# Editing a nanobody against PTS Man IIB

On its target, PTS Man IIB from Lactobacillaceae, this nanobody covered a methionine-rich helix, the loop and strand that followed it, and a neighbouring loop bearing an arginine. The surface was hydrophobic in the middle, with charged and polar groups around the edge.

Target sequence: MIAALRVDERLIHGQISMSWSKALKLQGIVVANDKAASDNMQKMMLKMAAPSDIKTIISSVDNAIKLLNDERSHNMRLLVITTTVKDALTIADNVNEKPEQVNIGNAGKMDAKGDEVTLTKEVRLSPEEIEYLKKLVAEYPDTYFQGTPNMEKHMGKDLLKKLEK

Starting nanobody: QVQLAESGGGLVQAGGSLRLSCAASGRTFYIILLGWFRQAPGKERDFVAGIDVSDGSAYYADSVKGRFTITRDNYKNTLYLQMDSLKPEDTAVYYCKGVLSFPETGREYGVWGQGTLVTVSS

Predicted starting complex, target first:
Amino acid sequence: MIAALRVDERLIHGQISMSWSKALKLQGIVVANDKAASDNMQKMMLKMAAPSDIKTIISSVDNAIKLLNDERSHNMRLLVITTTVKDALTIADNVNEKPEQVNIGNAGKMDAKGDEVTLTKEVRLSPEEIEYLKKLVAEYPDTYFQGTPNMEKHMGKDLLKKLEK
Amino acid sequence: QVQLAESGGGLVQAGGSLRLSCAASGRTFYIILLGWFRQAPGKERDFVAGIDVSDGSAYYADSVKGRFTITRDNYKNTLYLQMDSLKPEDTAVYYCKGVLSFPETGREYGVWGQGTLVTVSS
Repeated sequence: MIAALRVDERLIHGQISMSWSKALKLQGIVVANDKAASDNMQKMMLKMAAPSDIKTIISSVDNAIKLLNDERSHNMRLLVITTTVKDALTIADNVNEKPEQVNIGNAGKMDAKGDEVTLTKEVRLSPEEIEYLKKLVAEYPDTYFQGTPNMEKHMGKDLLKKLEK
Repeated sequence: QVQLAESGGGLVQAGGSLRLSCAASGRTFYIILLGWFRQAPGKERDFVAGIDVSDGSAYYADSVKGRFTITRDNYKNTLYLQMDSLKPEDTAVYYCKGVLSFPETGREYGVWGQGTLVTVSS
């Protein structure tokens, strides 16, 4: 079962192992990212950075969907992580069992192109990614922006209303 | 059960060298990855270097490439980190980490050592 679907441009880092794994009572992490899946160094770094006692799989978006739809994943509390809202929406649209929650954690600081719109302190999105966010929020009205469980929580629907002006 | 024990930390002047060791004991057959992380005060624990046990491939963080060398002695079940050209920014607690895989259950676990302090003075 998908305990959370999270967008985080850093994928797995200290915030995952220190806070989110405990807050969500995770038993596994699925990184759904085509670039990471094909890069042995990045796979090593991510697998080494993962929380203790939590199985971590680094896979392509398509293979993540297959894994998440496999009956064997049904009894595990999983965190699914993507780097983009687009990939999160693709997963949300193609999994048989809906995520219990959708979280936007970190985005737009690593590969900024200059057209990004600031939504929170931690999240800047391109116009294209904002369109995917609108679709994701329409399907998951409780989509929330929060970097760590201790940080301020912002509802995606409220942030999108501010952009409409 | 697997235990990891780091040693070799200490105080060294900038430009100096240290060699860290990580002795693995217990059910070490299940180890598939071994590596080093470091944590400076107030910062997250960051990857330094790692070895894939199956093929011996070594990987390094950009900040240490060309200065640090990771090696493993399969006979002694010991991981080494040779740290050369040390800088004050290398000051941190260095942790050894292992990833274990159990094919029978498909489960994987991480194991950390206790850490060893490296202080690089200017």

Every structure and binding outcome here was computed, not measured. Numbering runs sequentially along each chain rather than following an antibody scheme.

At the start, binder L33, F37, F47, Y59 and V99 lay against the target helix, around M44 and M48. Binder K97 hydrogen-bonded to the target backbone at the helix's end, while binder E44 and E108 formed salt bridges with target R10 and K47, respectively. This design was the first lead, and each round's edits were made to the current lead.

## Round 1: Y59→T and K97→P

Carrying Y59→T and K97→P, the binder was predicted to bind far worse than the current lead. Binder Y59, in CDR2, had covered target N40, M41 and M44, while K97, in CDR3, had bonded to the backbone of target M48 and A50. The variant could not be placed reliably. Threonine's short reach and proline's inability to donate hydrogen bonds were both plausible causes, and neither edit was kept.

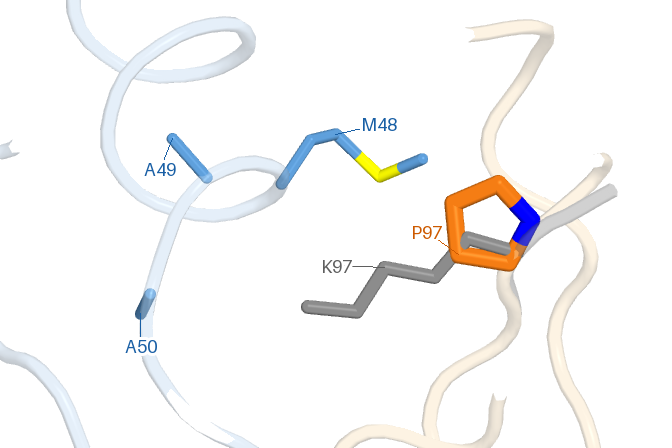
K97→P laid onto the earlier pose, with the old side chain gray, the new one orange, and target M48, A49 and A50 blue. In every panel, a dashed line is a polar contact in that particular model; only those that persist from model to model count as bonds in the text.

## Round 2: G50→L and Y109→E

The pair G50→L and Y109→E underperformed the current lead by a wide predicted margin and was dropped. Binder G50, in CDR2, had grazed target M44, and Y109, in CDR3, had rested against target D53. The new arrangement was uncertain, but leucine may have crowded the helix, or glutamate may have been repelled by the aspartate.

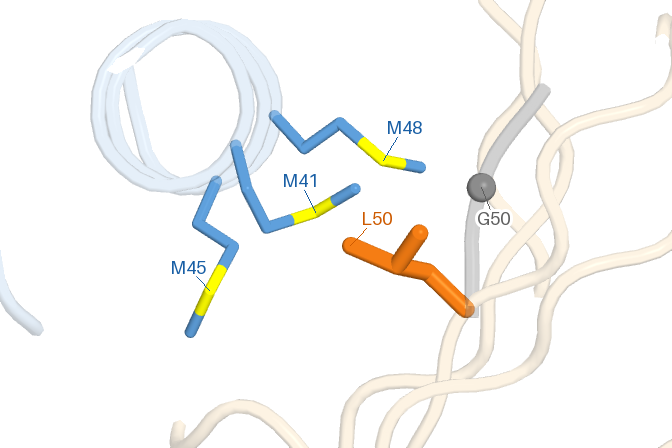
G50→L with target M41, M45 and M48.

## Round 3: G35→S and Y109→F

In the model, G35→S and Y109→F appeared to leave the nanobody much worse at binding, so the lead stood. Binder G35, in CDR1, had only brushed target M48, and binder Y109 had met target D53. The edits added a small polar side chain and removed a hydroxyl. With no dependable structure for the variant, the contacts did not explain so large a loss.

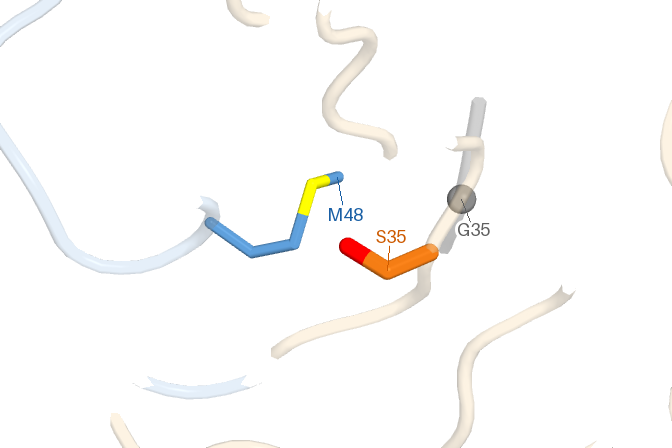
G35→S with target M48.

## Round 4: Y59→E and G110→V

For the variant with Y59→E and G110→V, predicted affinity declined sharply, and both edits were discarded. Binder Y59 had lain across target N40, M41 and M44, while G110, in CDR3, had skimmed target S52 and D53. No clear binding mode emerged. A carboxylate was probably a poor partner for the methionines, and branched valine may have fitted badly beside the target loop.

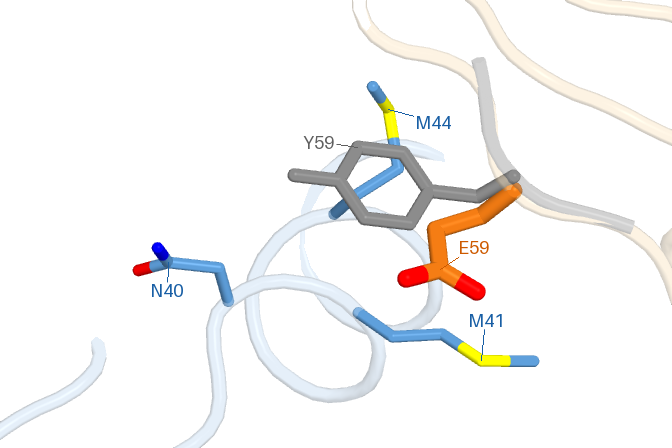
Y59→E laid onto the earlier pose, with target N40, M41 and M44.

## Round 5: G35→F and G106→N

Swapped into the current lead, G35→F and G106→N severely impaired modelled binding and were not retained. Binder G35 had sat close to target M48, and the backbone of G106, in CDR3, had hydrogen-bonded to target K55. The variant's contacts were unresolved. A phenyl ring may have taken space the methionine needed, or losing a flexible glycine may have reshaped CDR3.

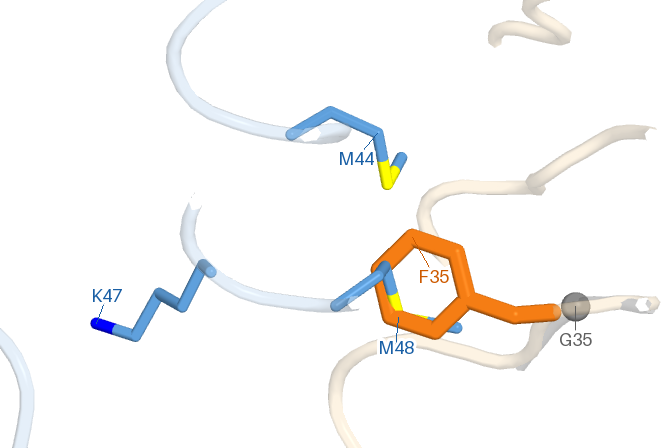
G35→F laid onto the earlier pose, with target M44, K47 and M48.

## Round 6: L33→V and L34→I

The binder bearing L33→V and L34→I was predicted to engage the target far less tightly than the current lead, which stayed. In CDR1, L33 had nestled among target M44, K47 and M48, whereas L34 had scarcely reached that last methionine. No trustworthy complex resulted. Both replacements were hydrophobic, so valine's shorter reach or the new branching near the backbone may have mattered.

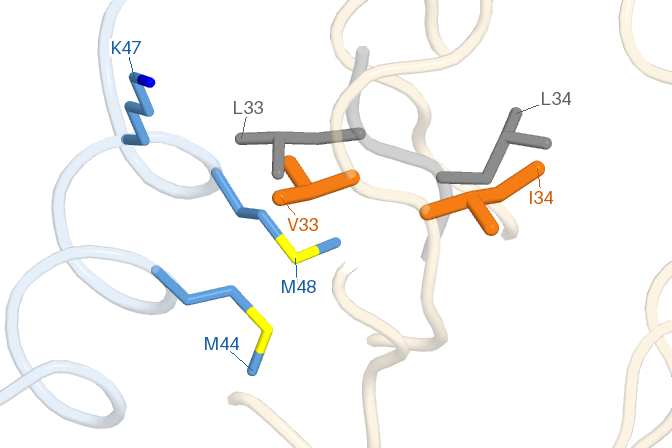
L33→V and L34→I with target M44, K47 and M48.

## Round 7: L33→T and D52→L

With L33→T and D52→L, the binder was expected to bind much worse than the current lead, and the pair was set aside. Threonine put a smaller, polar group where leucine had met target M44, K47 and M48, possibly weakening that packing. Binder D52, in CDR2, had made only glancing contact with target M44, but its replacement could also have contributed. The variant's placement was uncertain.

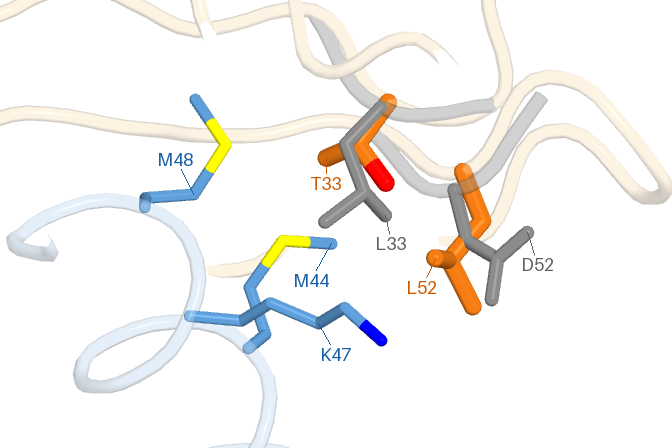
L33→T and D52→L laid onto the earlier pose, with target M44, K47 and M48.

## Round 8: L33→F and G50→W

The combination of L33→F and G50→W fell far below the current lead in predicted binding and was dropped. Both binder positions had faced target M44, and the model found no convincing fit once both were enlarged. Going from glycine to tryptophan added much more bulk, making crowding at binder position 50 a reasonable but unproven explanation.

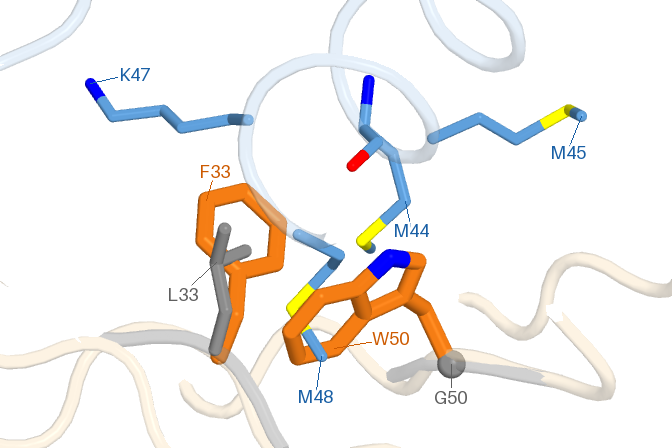
L33→F and G50→W laid onto the earlier pose, with target M44, M45, K47 and M48.

## Round 9: L33→F and Y59→S

As modelled, L33→F and Y59→S left the nanobody far worse at binding, and the lead was unchanged. Binder L33 and Y59 had shared target M44, and serine probably could not cover the surface that tyrosine had. The new contacts could not be established. Because L33→F again came with another substantial edit, its own effect remained unknown.

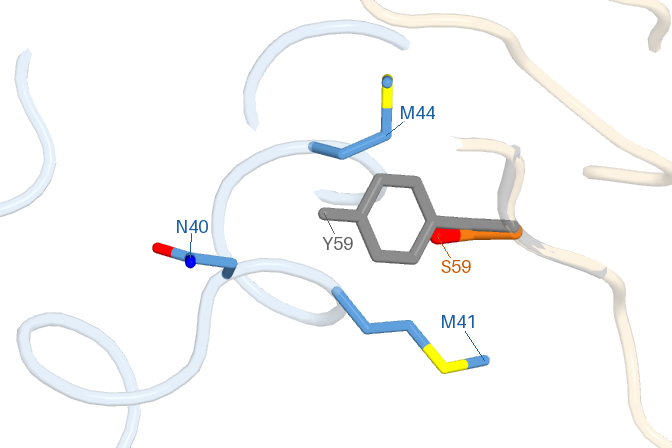
Y59→S laid onto the earlier pose, with target N40, M41 and M44.

## Round 10: Y59→F and E108→T

For the Y59→F and E108→T variant, computed affinity fell steeply, and neither edit went forward. Phenylalanine preserved the ring that had faced target N40, M41 and M44, but lacked its hydroxyl. Threonine removed the CDR3 charge that had paired with target K47. Either loss might have mattered, and there was no reliable structure to consult.

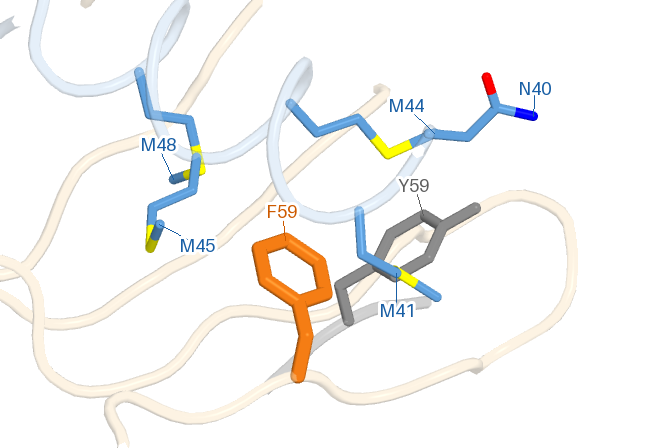
Y59→F with target N40, M41, M44, M45 and M48.

## Round 11: L33→Y and G110→S

Introduced into the current lead, L33→Y and G110→S boosted predicted binding, and the variant became the lead. Binder Y33 kept leucine's contacts with target M44, K47 and M48, showing that a ring could fit there. Where glycine had merely skimmed the target loop, binder S110 hydrogen-bonded to target S52 through both backbone and side chain. Binder F37 lost contact with target A49. The new bonds plausibly anchored CDR3, although neither edit was tested alone.

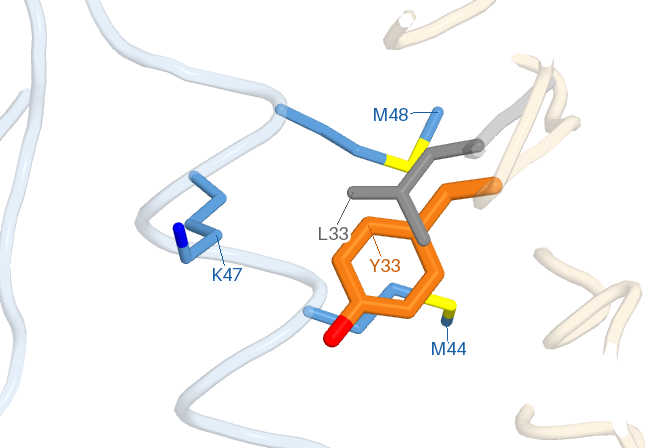
L33→Y with target M44, K47 and M48.

## Round 12: K97→L and S110→Y

The binder bearing K97→L and S110→Y was modelled as engaging the target far less tightly than the current lead, and was discarded. Leucine could not reproduce lysine's hydrogen bonds to the backbone of target M48 and A50. Tyrosine was probably too long to meet target S52 as serine had. Both edits thus threatened polar anchors, and the variant settled into no clear position.

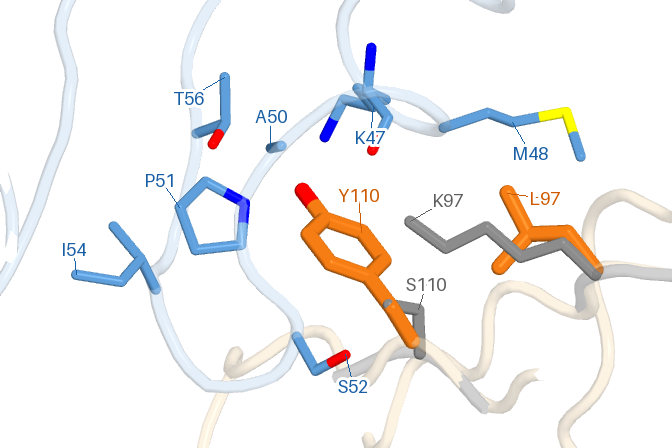
K97→L and S110→Y laid onto the earlier pose, with target residues including M48, A50 and S52.

## Round 13: G35→M and G50→F

Carrying G35→M and G50→F, the binder was predicted to bind far worse than the current lead, so both glycines stayed. Binder G35 and G50 had lightly touched target M48 and M44, respectively. No dependable complex was obtained. Their slight contacts may have understated their role, since a glycine can leave room for a target side chain.

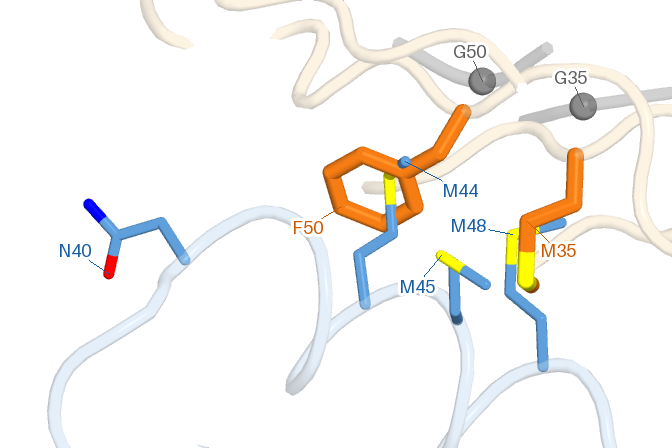
G35→M and G50→F laid onto the earlier pose, with target N40, M44, M45 and M48.

## Round 14: V99→N and Y109→L

The CDR3 pair V99→N and Y109→L outperformed the current lead in predicted binding and replaced it. Binder N99 retained valine's contact with target M48 and added a hydrogen bond to the backbone of target K47. Binder Y109 had by then only brushed target S52, whereas L109 rested against target D53.

Nearby, binder E108 gained hydrogen bonds to the backbone of target D53 and T56, while binder G106 lost its bond to target K55. This suggested that CDR3 had settled more favorably along the target, though the credit could not be divided between the edits.

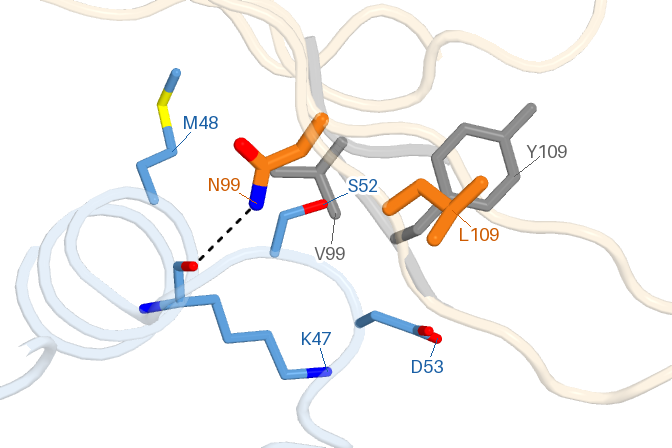
V99→N and Y109→L with target K47, M48, S52 and D53.

## Round 15: F29→S and S101→Y

In the model, F29→S and S101→Y appeared to leave the nanobody better at binding, and both were carried forward. Neither binder position 29, in CDR1, nor 101, in CDR3, touched the target consistently before or after editing. The contacts did not explain the gain, although an indirect effect on loop shape was possible.

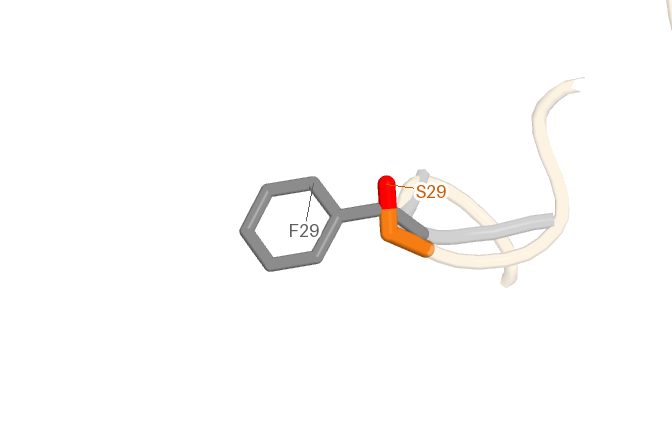
F29→S, with no target residue close enough to be drawn.

## Round 16: D52→S and Y59→L

For the variant with D52→S and Y59→L, predicted affinity declined greatly, and the current lead stood. Binder S52 grazed target M44 just as aspartate had. Binder L59 kept target M41 and reached M45, but gave up tyrosine's contacts with target N40 and M44. That shift made Y59→L the likelier cause, suggesting that hydrophobicity alone could not replace tyrosine's shape and reach.

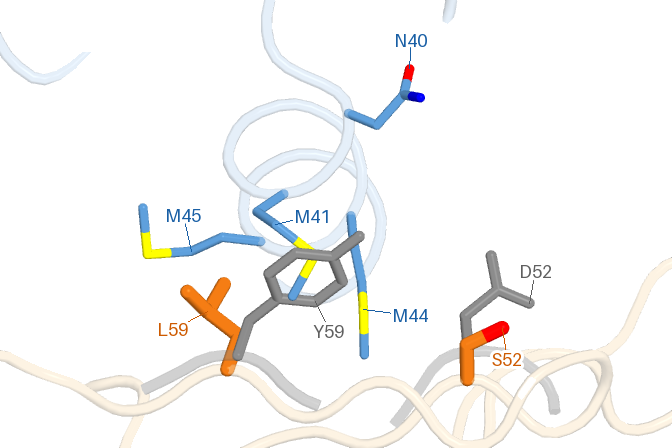
Y59→L and D52→S with target N40, M41, M44 and M45.

## Round 17: G50→Y and K97→F

Placed in the current lead, G50→Y and K97→F strongly impaired computed binding and were rejected. Tyrosine added bulk where glycine had approached target M44, and phenylalanine removed the amine that had bonded to the backbone of target M48 and A50. The variant could not be positioned with confidence, so crowding and lost hydrogen bonds both remained possible causes.

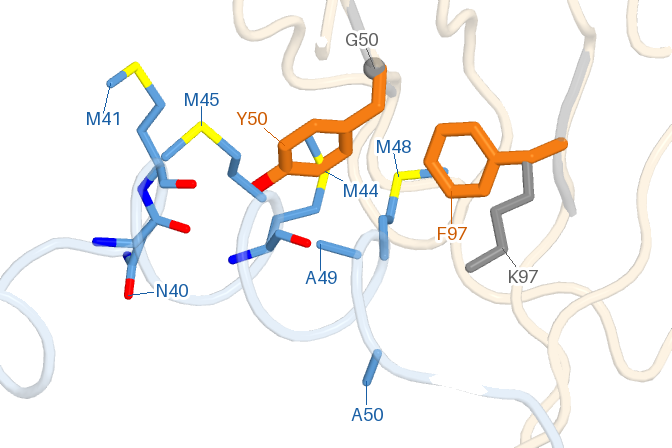
K97→F and G50→Y laid onto the earlier pose, with target residues including M44, M48 and A50.

## The final design

The best design came from round 15. It carried F29→S, L33→Y, V99→N, S101→Y, Y109→L and G110→S, had a confidently modelled interface, and was predicted to bind far better than the start.

Final nanobody: QVQLAESGGGLVQAGGSLRLSCAASGRTSYIIYLGWFRQAPGKERDFVAGIDVSDGSAYYADSVKGRFTITRDNYKNTLYLQMDSLKPEDTAVYYCKGNLYFPETGRELSVWGQGTLVTVSS

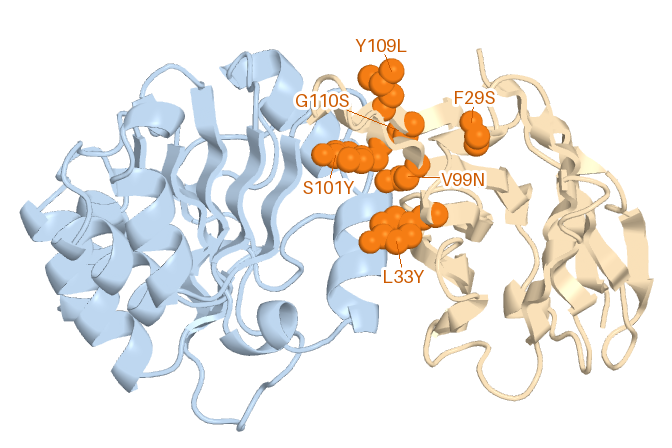
The whole final complex, with the target pale blue, the binder pale orange, and side chains that differ from the start as orange spheres.

## What this target wanted from a binder

The predictions favored aromatic side chains over the target's methionines, whose flexible, sulfur-containing chains fit well against rings. Binder Y33 covered target M44, K47 and M48, and binder Y59 covered target N40, M41 and M44. From the binder framework, F37 met target M48 and A49, and F47 met target M44 and M45.

Around this core, they favored hydrogen-bond donors that reached the target backbone, namely binder K97 and N99, and a small polar residue at binder position 110 beside target S52. Binder E108 ended up bonded to the backbone of target D53 and T56, without its initial salt bridge, while binder L109 lay against target D53. Complementary charges completed the rim, with binder E44 and D46 pairing with target R10, and binder R107 with target D53.

The predictions disfavored every variant that replaced binder Y59 or K97, or gave binder G35 or G50 a side chain. Variants with valine or threonine at binder position 33, or valine or tyrosine at 110, also fared poorly. Since all edits came in pairs, these were patterns rather than isolated effects. Overall, the predictions favored keeping the rings and the lysine, leaving room for the methionines, and adding hydrogen bonds along CDR3.